Scientist: The target is an ACT domain-containing protein from fabids: MNLVKMVLLQVTVKTLKKGFLINVLLEKNSPGMLVSVLEAFEELGLDVLDARVSCEDSFQLEAVGRESHKNDSVDAQVVKQAVLQAIKKED

The starting antibody Fv is: VH: QVQLVQSGAEVKKPGSSVKVSCKASGGIFKKYDYSWVRQAPGQGLEWMGGIFLILDQLNYAQKFQGRVTITADESTSTAYMELSSLRSEDTAVYYCARLELFIFAIVFWGQGTLVTVSS VL: DIQMTQSPSSLSASVGDRVTITCRASQSINNDLNWYQQKPGKAPKLLIYAASTLQSGVPSRFSGSGSGTDFTLTISSLQPEDFATYYCQQTEDELFTFGQGTKVEIK

Co-folded model of the target and the binder:
């Protein structure tokens, strides 16, 4: 069985005082990638306040997110790992 | 097209306050973030503070903490910077600037407002 | 606040010269550093963001390098329109501190 392998070009998460700036760039898109990443944000309890998305040949997501609840502890590494896991699920 | 149009030049006495306006066009005002940067004659750029409207977040440089107030009015698409307790060394051109959040850099600048503080 | 120190404060150069400007942060800022060009009477213009990414429309003779505390802007072959003042700016802590500037003058 031959699988199409995605090439990860960028997954970065910058911590802001009141949120996160998230950048994802994959060389190749796959069906369901956007949904998989958005589901990862939902599972973390992140509200997406703004985003730009391109889902053509490549996958590109630029997002600003914030924790839905003040008491939840989410840092940039947790967000990054959740995004990376979401990408692996669609690989 | 993005435009940032600032209020006109001001002449102020020491001890007074100044409020500079910056009217933004070319997008949905509340989706953007605005900084205020000043430049005294012959001097460098000095970041004063900024408002991240998407995040409802205010930041002030330590030098200006307590003297600067940055606000915004969505109904008029206008950002404001007020500097109080003016001194002669506050004489400068004051720029409003729009942050491009996703690259975390300033791309769009207003024309600048000269504020002169003299007796 | 994070302090940004540029070197040199000014320099004189000829058209075609390779020009190097440095910027040092008082603490690590990772790659959260921008470079701006300003000509007299004009607002600044973004050249480089994220330490090394060239802004759209900026000539390829401009390049940025560095991470952590030490950063460099290089102009590989100085052109007449490059005589200006250059500023670094850190954005790591959302306080966007500028360096004091470097004036590049014609020799």
């Amino acid at each position: 069985m031959n699988l199409v392998k995605m090439v990860l070009l960028q997954v970065t998460v910058k911590t802001l005082k009141k949120g996160f700036l998230i950048n994802v760039l994959l060389e190749k898109n796959s069906p369901g990638m956007l949904v998989s990443v958005l589901e990862a944000f939902e599972e973390l309890g992140l509200d997406v306040l703004d985003a730009r998305v391109s889902c053509e040949d490549s996958f590109q997501l630029e997002a600003v997110g914030r924790e839905s609840h003040k008491n939840d502890s989410v840092d940039a590494q947790v967000v990054k790992q959740a995004v990376l896991q979401a990408i692996k699920k669609e690989d | 097209q993005v435009q940032l149009v600032q209020s006109g030049a001001e002449v102020k006495k020491p001890g007074s306050s100044v409020k500079v306006s910056c009217k933004a066009s070319g997008g949905i005002f509340k989706k953007y973030d605005y900084s205020w940067v000043r430049q005294a004659p012959g001097q460098g750029l000095e970041w004063m503070g900024g408002i991240f409207l998407i995040l409802d977040q205010l930041n002030y440089a330590q030098k200006f903490q307590g003297r600067v107030t940055i606000t915004a009015d969505e109904s008029t698409s206008t950002a404001y910077m007020e500097l109080s307790s003016l001194r002669s060394e506050d004489t400068a051109v004051y720029y409003c600037a729009r942050l491009e959040l996703f690259i975390f850099a300033i791309v769009f600048w207003g024309q600048g407002t000269l504020v002169t503080v003299s007796s | 606040d994070i302090q940004m120190t540029q070197s040199p404060s000014s320099l004189s150069a000829s058209v075609g010269d390779r020009v190097t400007i440095t910027c040092r942060a008082s603490q690590s800022i990772n790659n959260d550093l921008n470079w701006y060009q300003q000509k007299p009477g004009k607002a600044p213009k973004l050249l480089i963001y994220a330490a090394s990414t060239l802004q759209s429309g900026v000539p390829s003779r401009f390049s940025g390098s560095g991470s952590g505390t030490d950063f460099t802007l290089t102009i590989s072959s100085l052109q007449p329109e490059d005589f200006a003042t250059y500023y670094c700016q850190q954005t790591e802590d959302e306080l966007f501190t500028f360096g004091q500037g470097t004036k590049v003058e014609i020799k």

Where do they meet?

Colleague: Mainly on target strands bearing Lys14, Leu16, Leu21, Leu49, Asp50 and Val64, plus the loop residues Lys17 and Lys18. The structures and binding effects here are a model's plausible estimates, not measurements. Antibody residues are marked HC or LC for heavy or light chain, numbered sequentially along each; unmarked residues are the target's.

Scientist: What does the first round do with HC p.Leu55Ile and p.Phe104Gly?

Colleague: That variant is predicted to bind much more weakly. In CDR-H2, HC Ile55 keeps Leu16 and Lys18 but trades Val64 for Leu49 and a backbone hydrogen bond to Arg66. In CDR-H3, glycine gives up the ring's packing against Lys14 and Leu16, plausibly the larger cost. The starting design remains the incumbent.

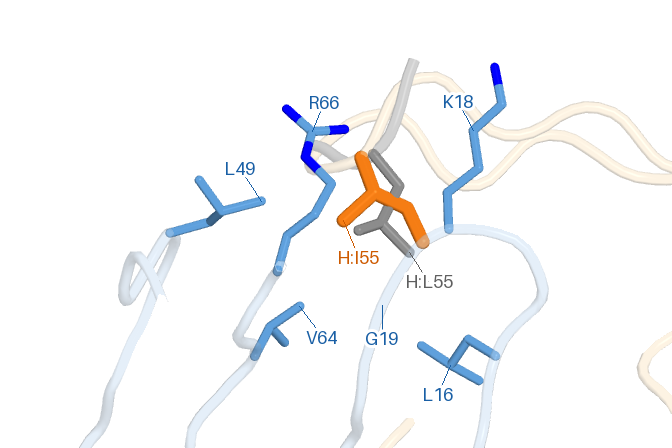
HC p.Leu55Ile near Leu16, Lys18, Leu49 and Val64, with the old side chain gray, the new one orange and target residues blue. The close-ups each come from a single predicted structure, whose polar contacts are dashed; a bond that most other predictions lack is treated as absent in the text.

Scientist: How about HC p.Asp56Tyr with LC p.Glu94Trp?

Colleague: They are expected to hurt badly. Originally, HC Asp56 hydrogen-bonds through its backbone to Lys18, while LC Glu94 in CDR-L3 rests against Leu16 and Lys17 and bonds to the latter's backbone. The variant has no reliable placement, so crowding or lost negative charge near the lysines is only a guess.

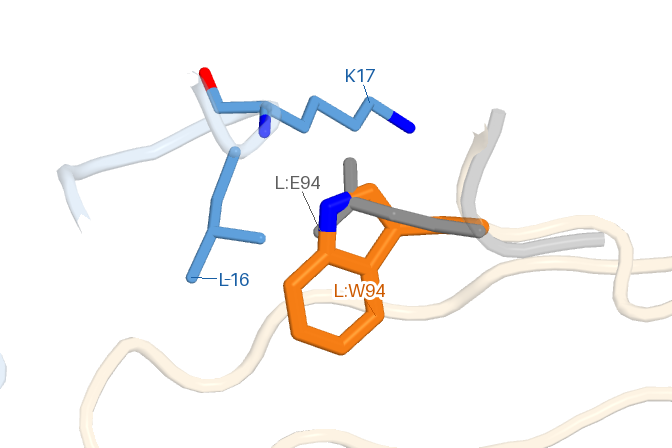
LC p.Glu94Trp overlaid on the incumbent's pose, beside target Leu16 and Lys17.

Scientist: And HC p.Leu101Ala with p.Phe102Glu?

Colleague: A far weaker binder is expected, and its position is uncertain. In the incumbent, both CDR-H3 residues touch Val64, and HC Phe102 also covers Leu21, Arg52, Glu62 and Ala63. The changes remove hydrophobic bulk and may put an acid near Glu62.

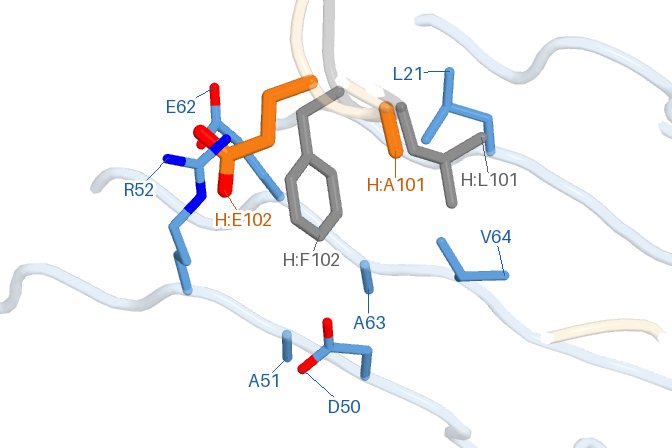
HC p.Phe102Glu and p.Leu101Ala overlaid on the incumbent's pose, near target Leu21, Glu62 and Val64.

Scientist: What about LC p.Asp32Glu and p.Glu92Tyr?

Colleague: This pair is predicted to bind more tightly and becomes the incumbent. In CDR-L1, LC Glu32 keeps the salt bridge to Lys14 and now also packs against it, perhaps thanks to its extra methylene. LC Tyr92 preserves a backbone hydrogen bond to Lys14, and HC Gln57 and HC Leu58 gain bonds to Lys17. Neither change can take sole credit.

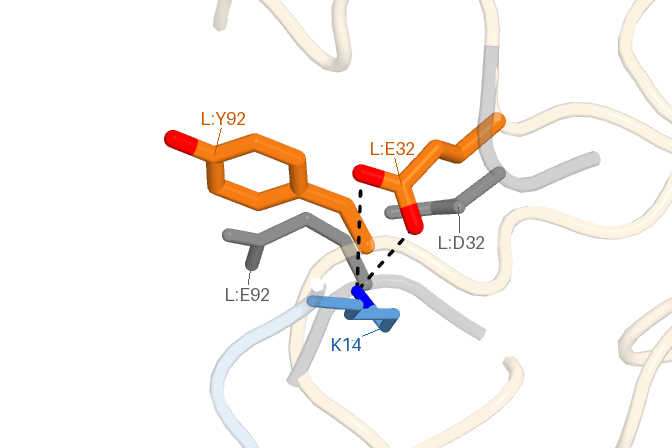
LC p.Asp32Glu and p.Glu92Tyr around target Lys14.

Scientist: Next, HC p.Lys31Tyr with p.Phe102Glu?

Colleague: Binding is predicted to be much weaker, with no trustworthy arrangement of the complex. Tyrosine cannot replace the salt bridge from HC Lys31 in CDR-H1 to Asp50, and glutamate again removes the ring over Leu21 and Val64. Either could be responsible.

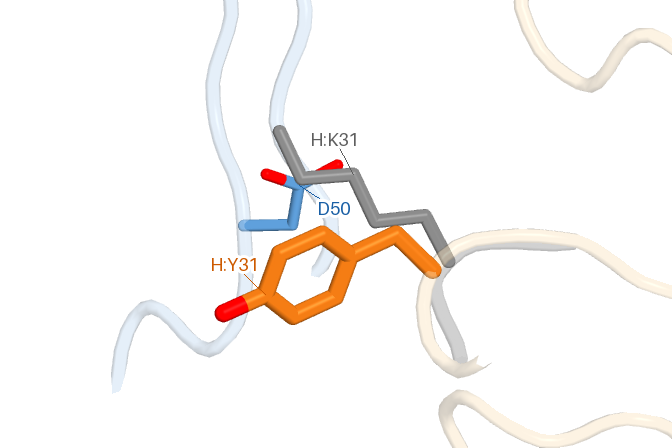
HC p.Lys31Tyr overlaid on the incumbent's pose, beside target Asp50.

Scientist: What if HC p.Leu55Ile comes with p.Phe104Ala?

Colleague: That is expected to hurt. HC Ile55 again leaves Val64 for Leu49, and alanine makes no lasting contact where HC Phe104 reaches Lys14, Leu16 and Leu21. A small side chain probably leaves that patch uncovered, though the isoleucine accompanies both small replacements and may share the blame.

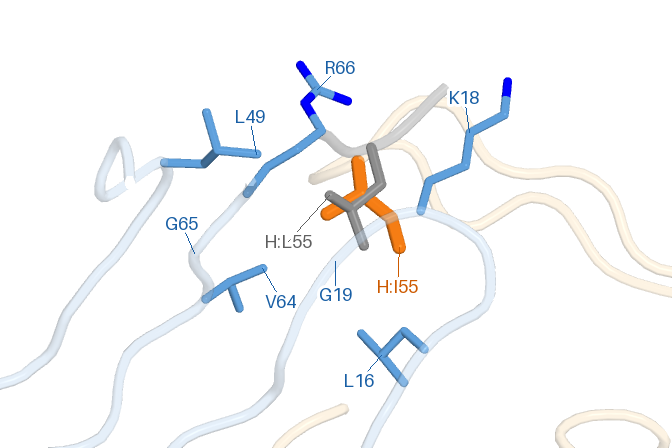
HC p.Leu55Ile among target Leu16, Lys18, Leu49, Val64 and Arg66.

Scientist: How do HC p.Leu55Phe and p.Phe102Tyr fare?

Colleague: Predicted binding is about the same, so the incumbent stays. HC Phe55 keeps Leu16, Lys18 and Val64, exchanging Arg66 for Gly19 and Leu49. HC Tyr102 retains the ring's packing and adds hydrogen bonds to Asp50. However, HC Asp56 and HC Gln57 lose their bonds to the lysine loop, which may offset the gains.

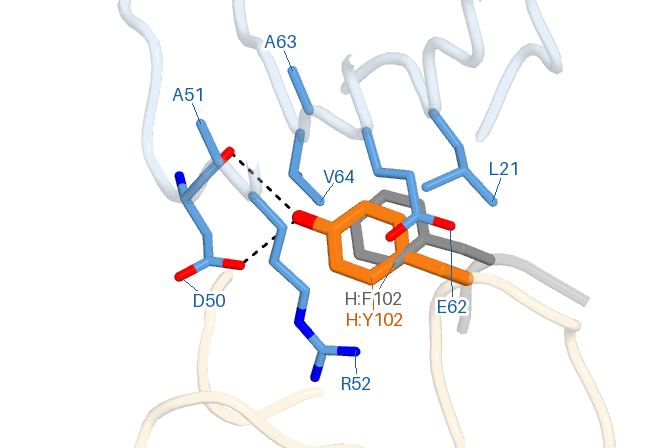
HC p.Phe102Tyr with target Leu21, Asp50, Arg52, Glu62 and Val64.

Scientist: And HC p.Phe104Trp with LC p.Glu94Met?

Colleague: The variant is expected to be a much weaker binder, and the model cannot place it with confidence. Tryptophan may be too large for the patch at Lys14, Leu16 and Leu21. Methionine, meanwhile, removes an acid that touches Leu16 and bonds to the Lys17 backbone.

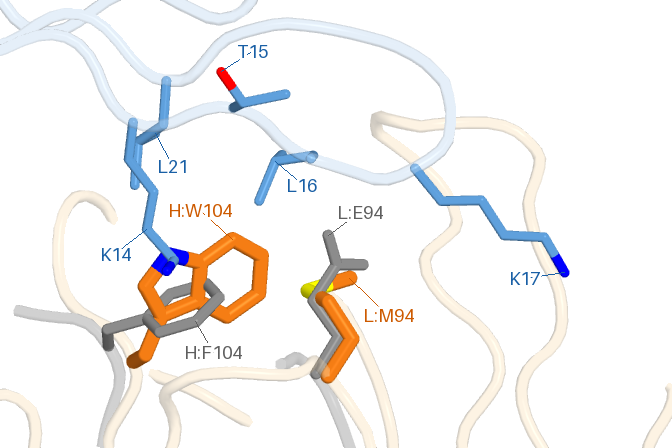
HC p.Phe104Trp and LC p.Glu94Met overlaid on the incumbent's pose, near target Lys14, Leu16, Lys17 and Leu21.

Scientist: What happens with HC p.Lys31Asn and p.Leu55Glu?

Colleague: They are predicted to weaken binding sharply, leaving the docking uncertain. Asparagine lacks the charge to pair with Asp50. HC Leu55 lies against Lys18 and Arg66 but also Leu16 and Val64, so glutamate may be poorly accommodated despite the positive neighbours.

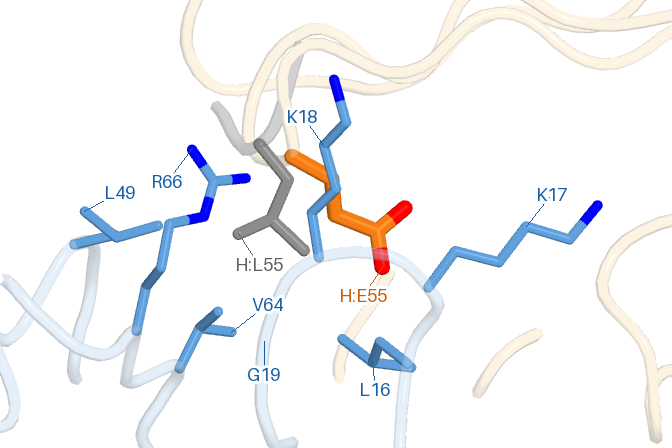
HC p.Leu55Glu near target Leu16, Lys18, Val64 and Arg66.

Scientist: Then HC p.Leu58Met with p.Phe102Asp?

Colleague: This design is predicted to bind more weakly. HC Met58 keeps the backbone bond to Lys17, but HC Asp102 only grazes Gln10, Asn23 and Glu62, abandoning the ring's broad footprint. Together with the glutamate rounds, that suggests acids suit this position poorly.

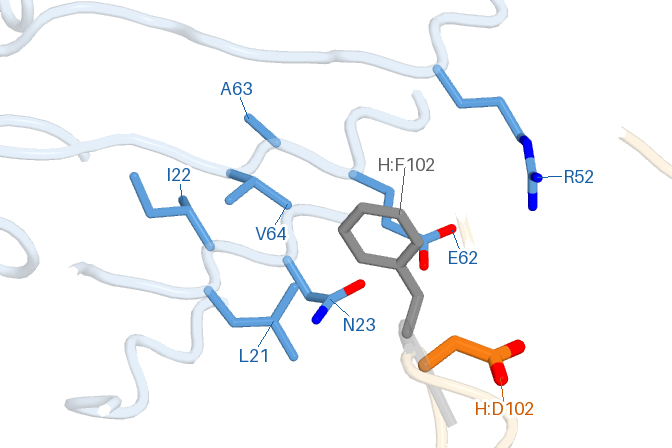
HC p.Phe102Asp near target Leu21, Asn23, Glu62 and Val64.

Scientist: What about LC p.Glu32Lys and p.Tyr92Trp?

Colleague: A weaker binder is expected. LC Trp92 maintains the backbone bond to Lys14, whereas LC Lys32 loses both the salt bridge and the packing. Facing a lysine with another positive charge is the likelier problem.

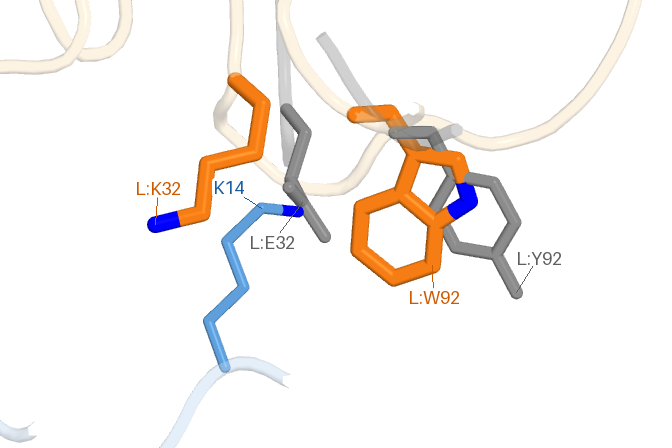
LC p.Tyr92Trp and p.Glu32Lys around target Lys14.

Scientist: And HC p.Leu53Pro with p.Gln57Glu?

Colleague: They are expected to help, and both pass into the new incumbent. HC position 53 has no stable target contact before or after. HC Glu57 keeps packing on Lys17 and bonding to the Lys18 backbone, though it has fewer contacts than glutamine. HC Asn59 gains a bond to Lys17 as HC Leu58 loses one. These contacts don't explain the gain; attraction to the lysines or a stiffer CDR-H2 might.

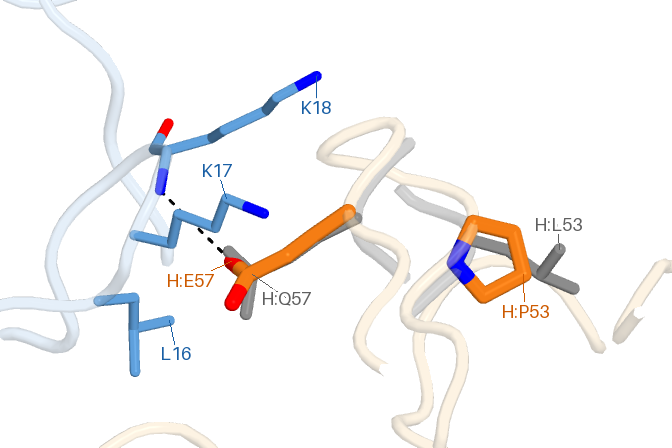
HC p.Gln57Glu and p.Leu53Pro with target Leu16, Lys17 and Lys18.

Scientist: How do HC p.Asp33Gly and p.Phe104Leu compare?

Colleague: The result is predicted to bind more tightly, so it takes over as incumbent. HC position 33 stays off the target. HC Leu104 holds Lys14 and Leu21 but releases Leu16, while HC Phe102 regains Val64, LC Glu32 packs against Lys14 and HC Leu58 recovers its bond to Lys17. Leucine may let its neighbours settle better, or glycine may act indirectly.

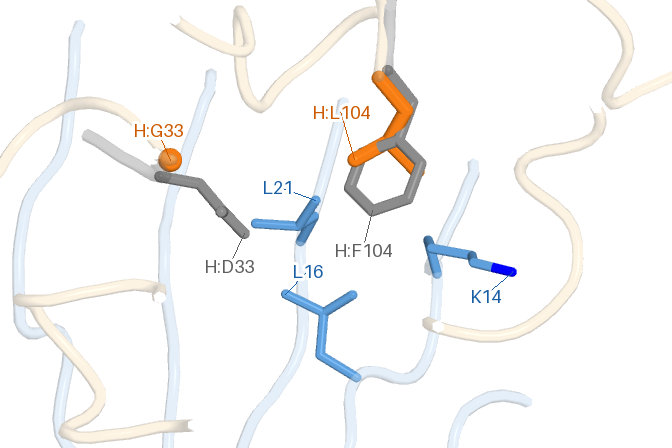
HC p.Phe104Leu and p.Asp33Gly with target Lys14, Leu16 and Leu21.

Scientist: What comes of HC p.Lys30Ser and p.Leu58Glu?

Colleague: Little difference in binding is predicted, and neither is kept. HC position 30 doesn't engage the target with either residue. HC position 58 bonds to Lys17 through its backbone, which glutamate supplies as readily as leucine.

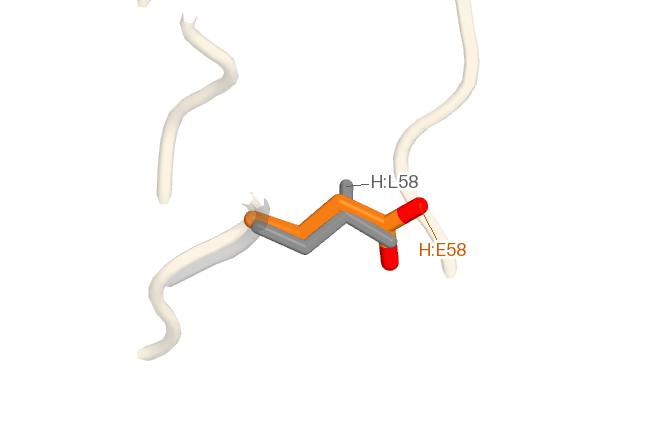
HC p.Leu58Glu, with no target residue close enough to be drawn.

Scientist: And HC p.Lys30Ser with p.Leu99Phe?

Colleague: That combination is expected to hurt, so the incumbent stands. Neither position steadily touches the target, before or after. Yet HC Leu55 loses Leu16, Lys18 and Gly19, while HC Leu101 and HC Phe102 gain packing. Since the serine also appears in the neutral previous round, I suspect the new CDR-H3 ring shifts the loops.

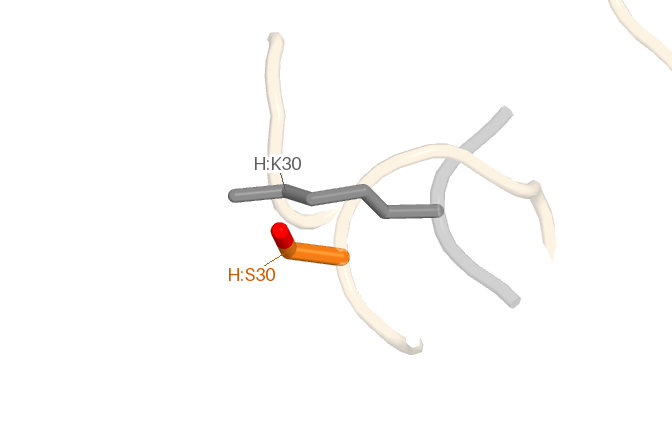
HC p.Lys30Ser, with no target residue near enough to be shown.

Scientist: Which design is best overall?

Colleague: The one combining HC p.Asp33Gly, p.Leu53Pro, p.Gln57Glu and p.Phe104Leu with LC p.Asp32Glu and p.Glu92Tyr. It has a confidently modelled interface and is predicted to bind far more tightly than the start.

Its sequence is: VH: QVQLVQSGAEVKKPGSSVKVSCKASGGIFKKYGYSWVRQAPGQGLEWMGGIFPILDELNYAQKFQGRVTITADESTSTAYMELSSLRSEDTAVYYCARLELFILAIVFWGQGTLVTVSS VL: DIQMTQSPSSLSASVGDRVTITCRASQSINNELNWYQQKPGKAPKLLIYAASTLQSGVPSRFSGSGSGTDFTLTISSLQPEDFATYYCQQTYDELFTFGQGTKVEIK

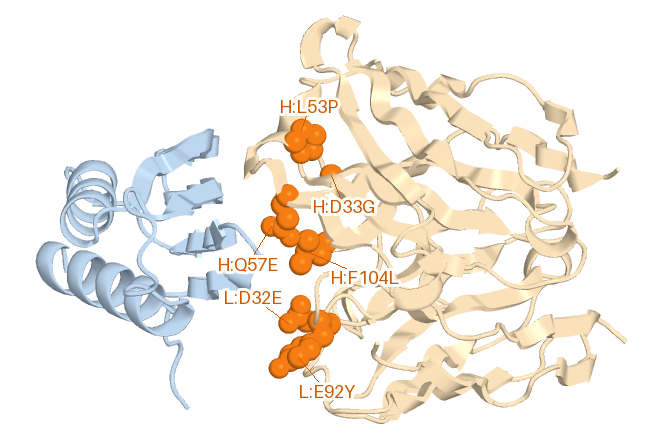
The final complex, with the target pale blue, the binder pale orange and side chains that differ from the start as orange spheres.

Scientist: So what does this target want from a binder?

Colleague: The predictions favor hydrophobic packing bordered by matched charges, though every change comes paired, so individual preferences are inferences. They favor an aromatic ring at HC 102 over Leu21 and Val64, leucine or phenylalanine at HC 55 against Leu16 and Val64, and a medium hydrophobe, preferably leucine, at HC 104. Around these, they favor HC Lys31 opposite Asp50, LC Glu32 opposite Lys14, and glutamates at HC 57 and LC 94 by the lysine loop. HC 56, HC 58 and LC 92 contribute backbone bonds, and the last two seem tolerant of different side chains.

They argue against acids at HC 55 or 102, tiny residues or tryptophan at HC 104, lysine at LC 32, extra bulk at HC 99, and giving up the charges at HC 31 or LC 94.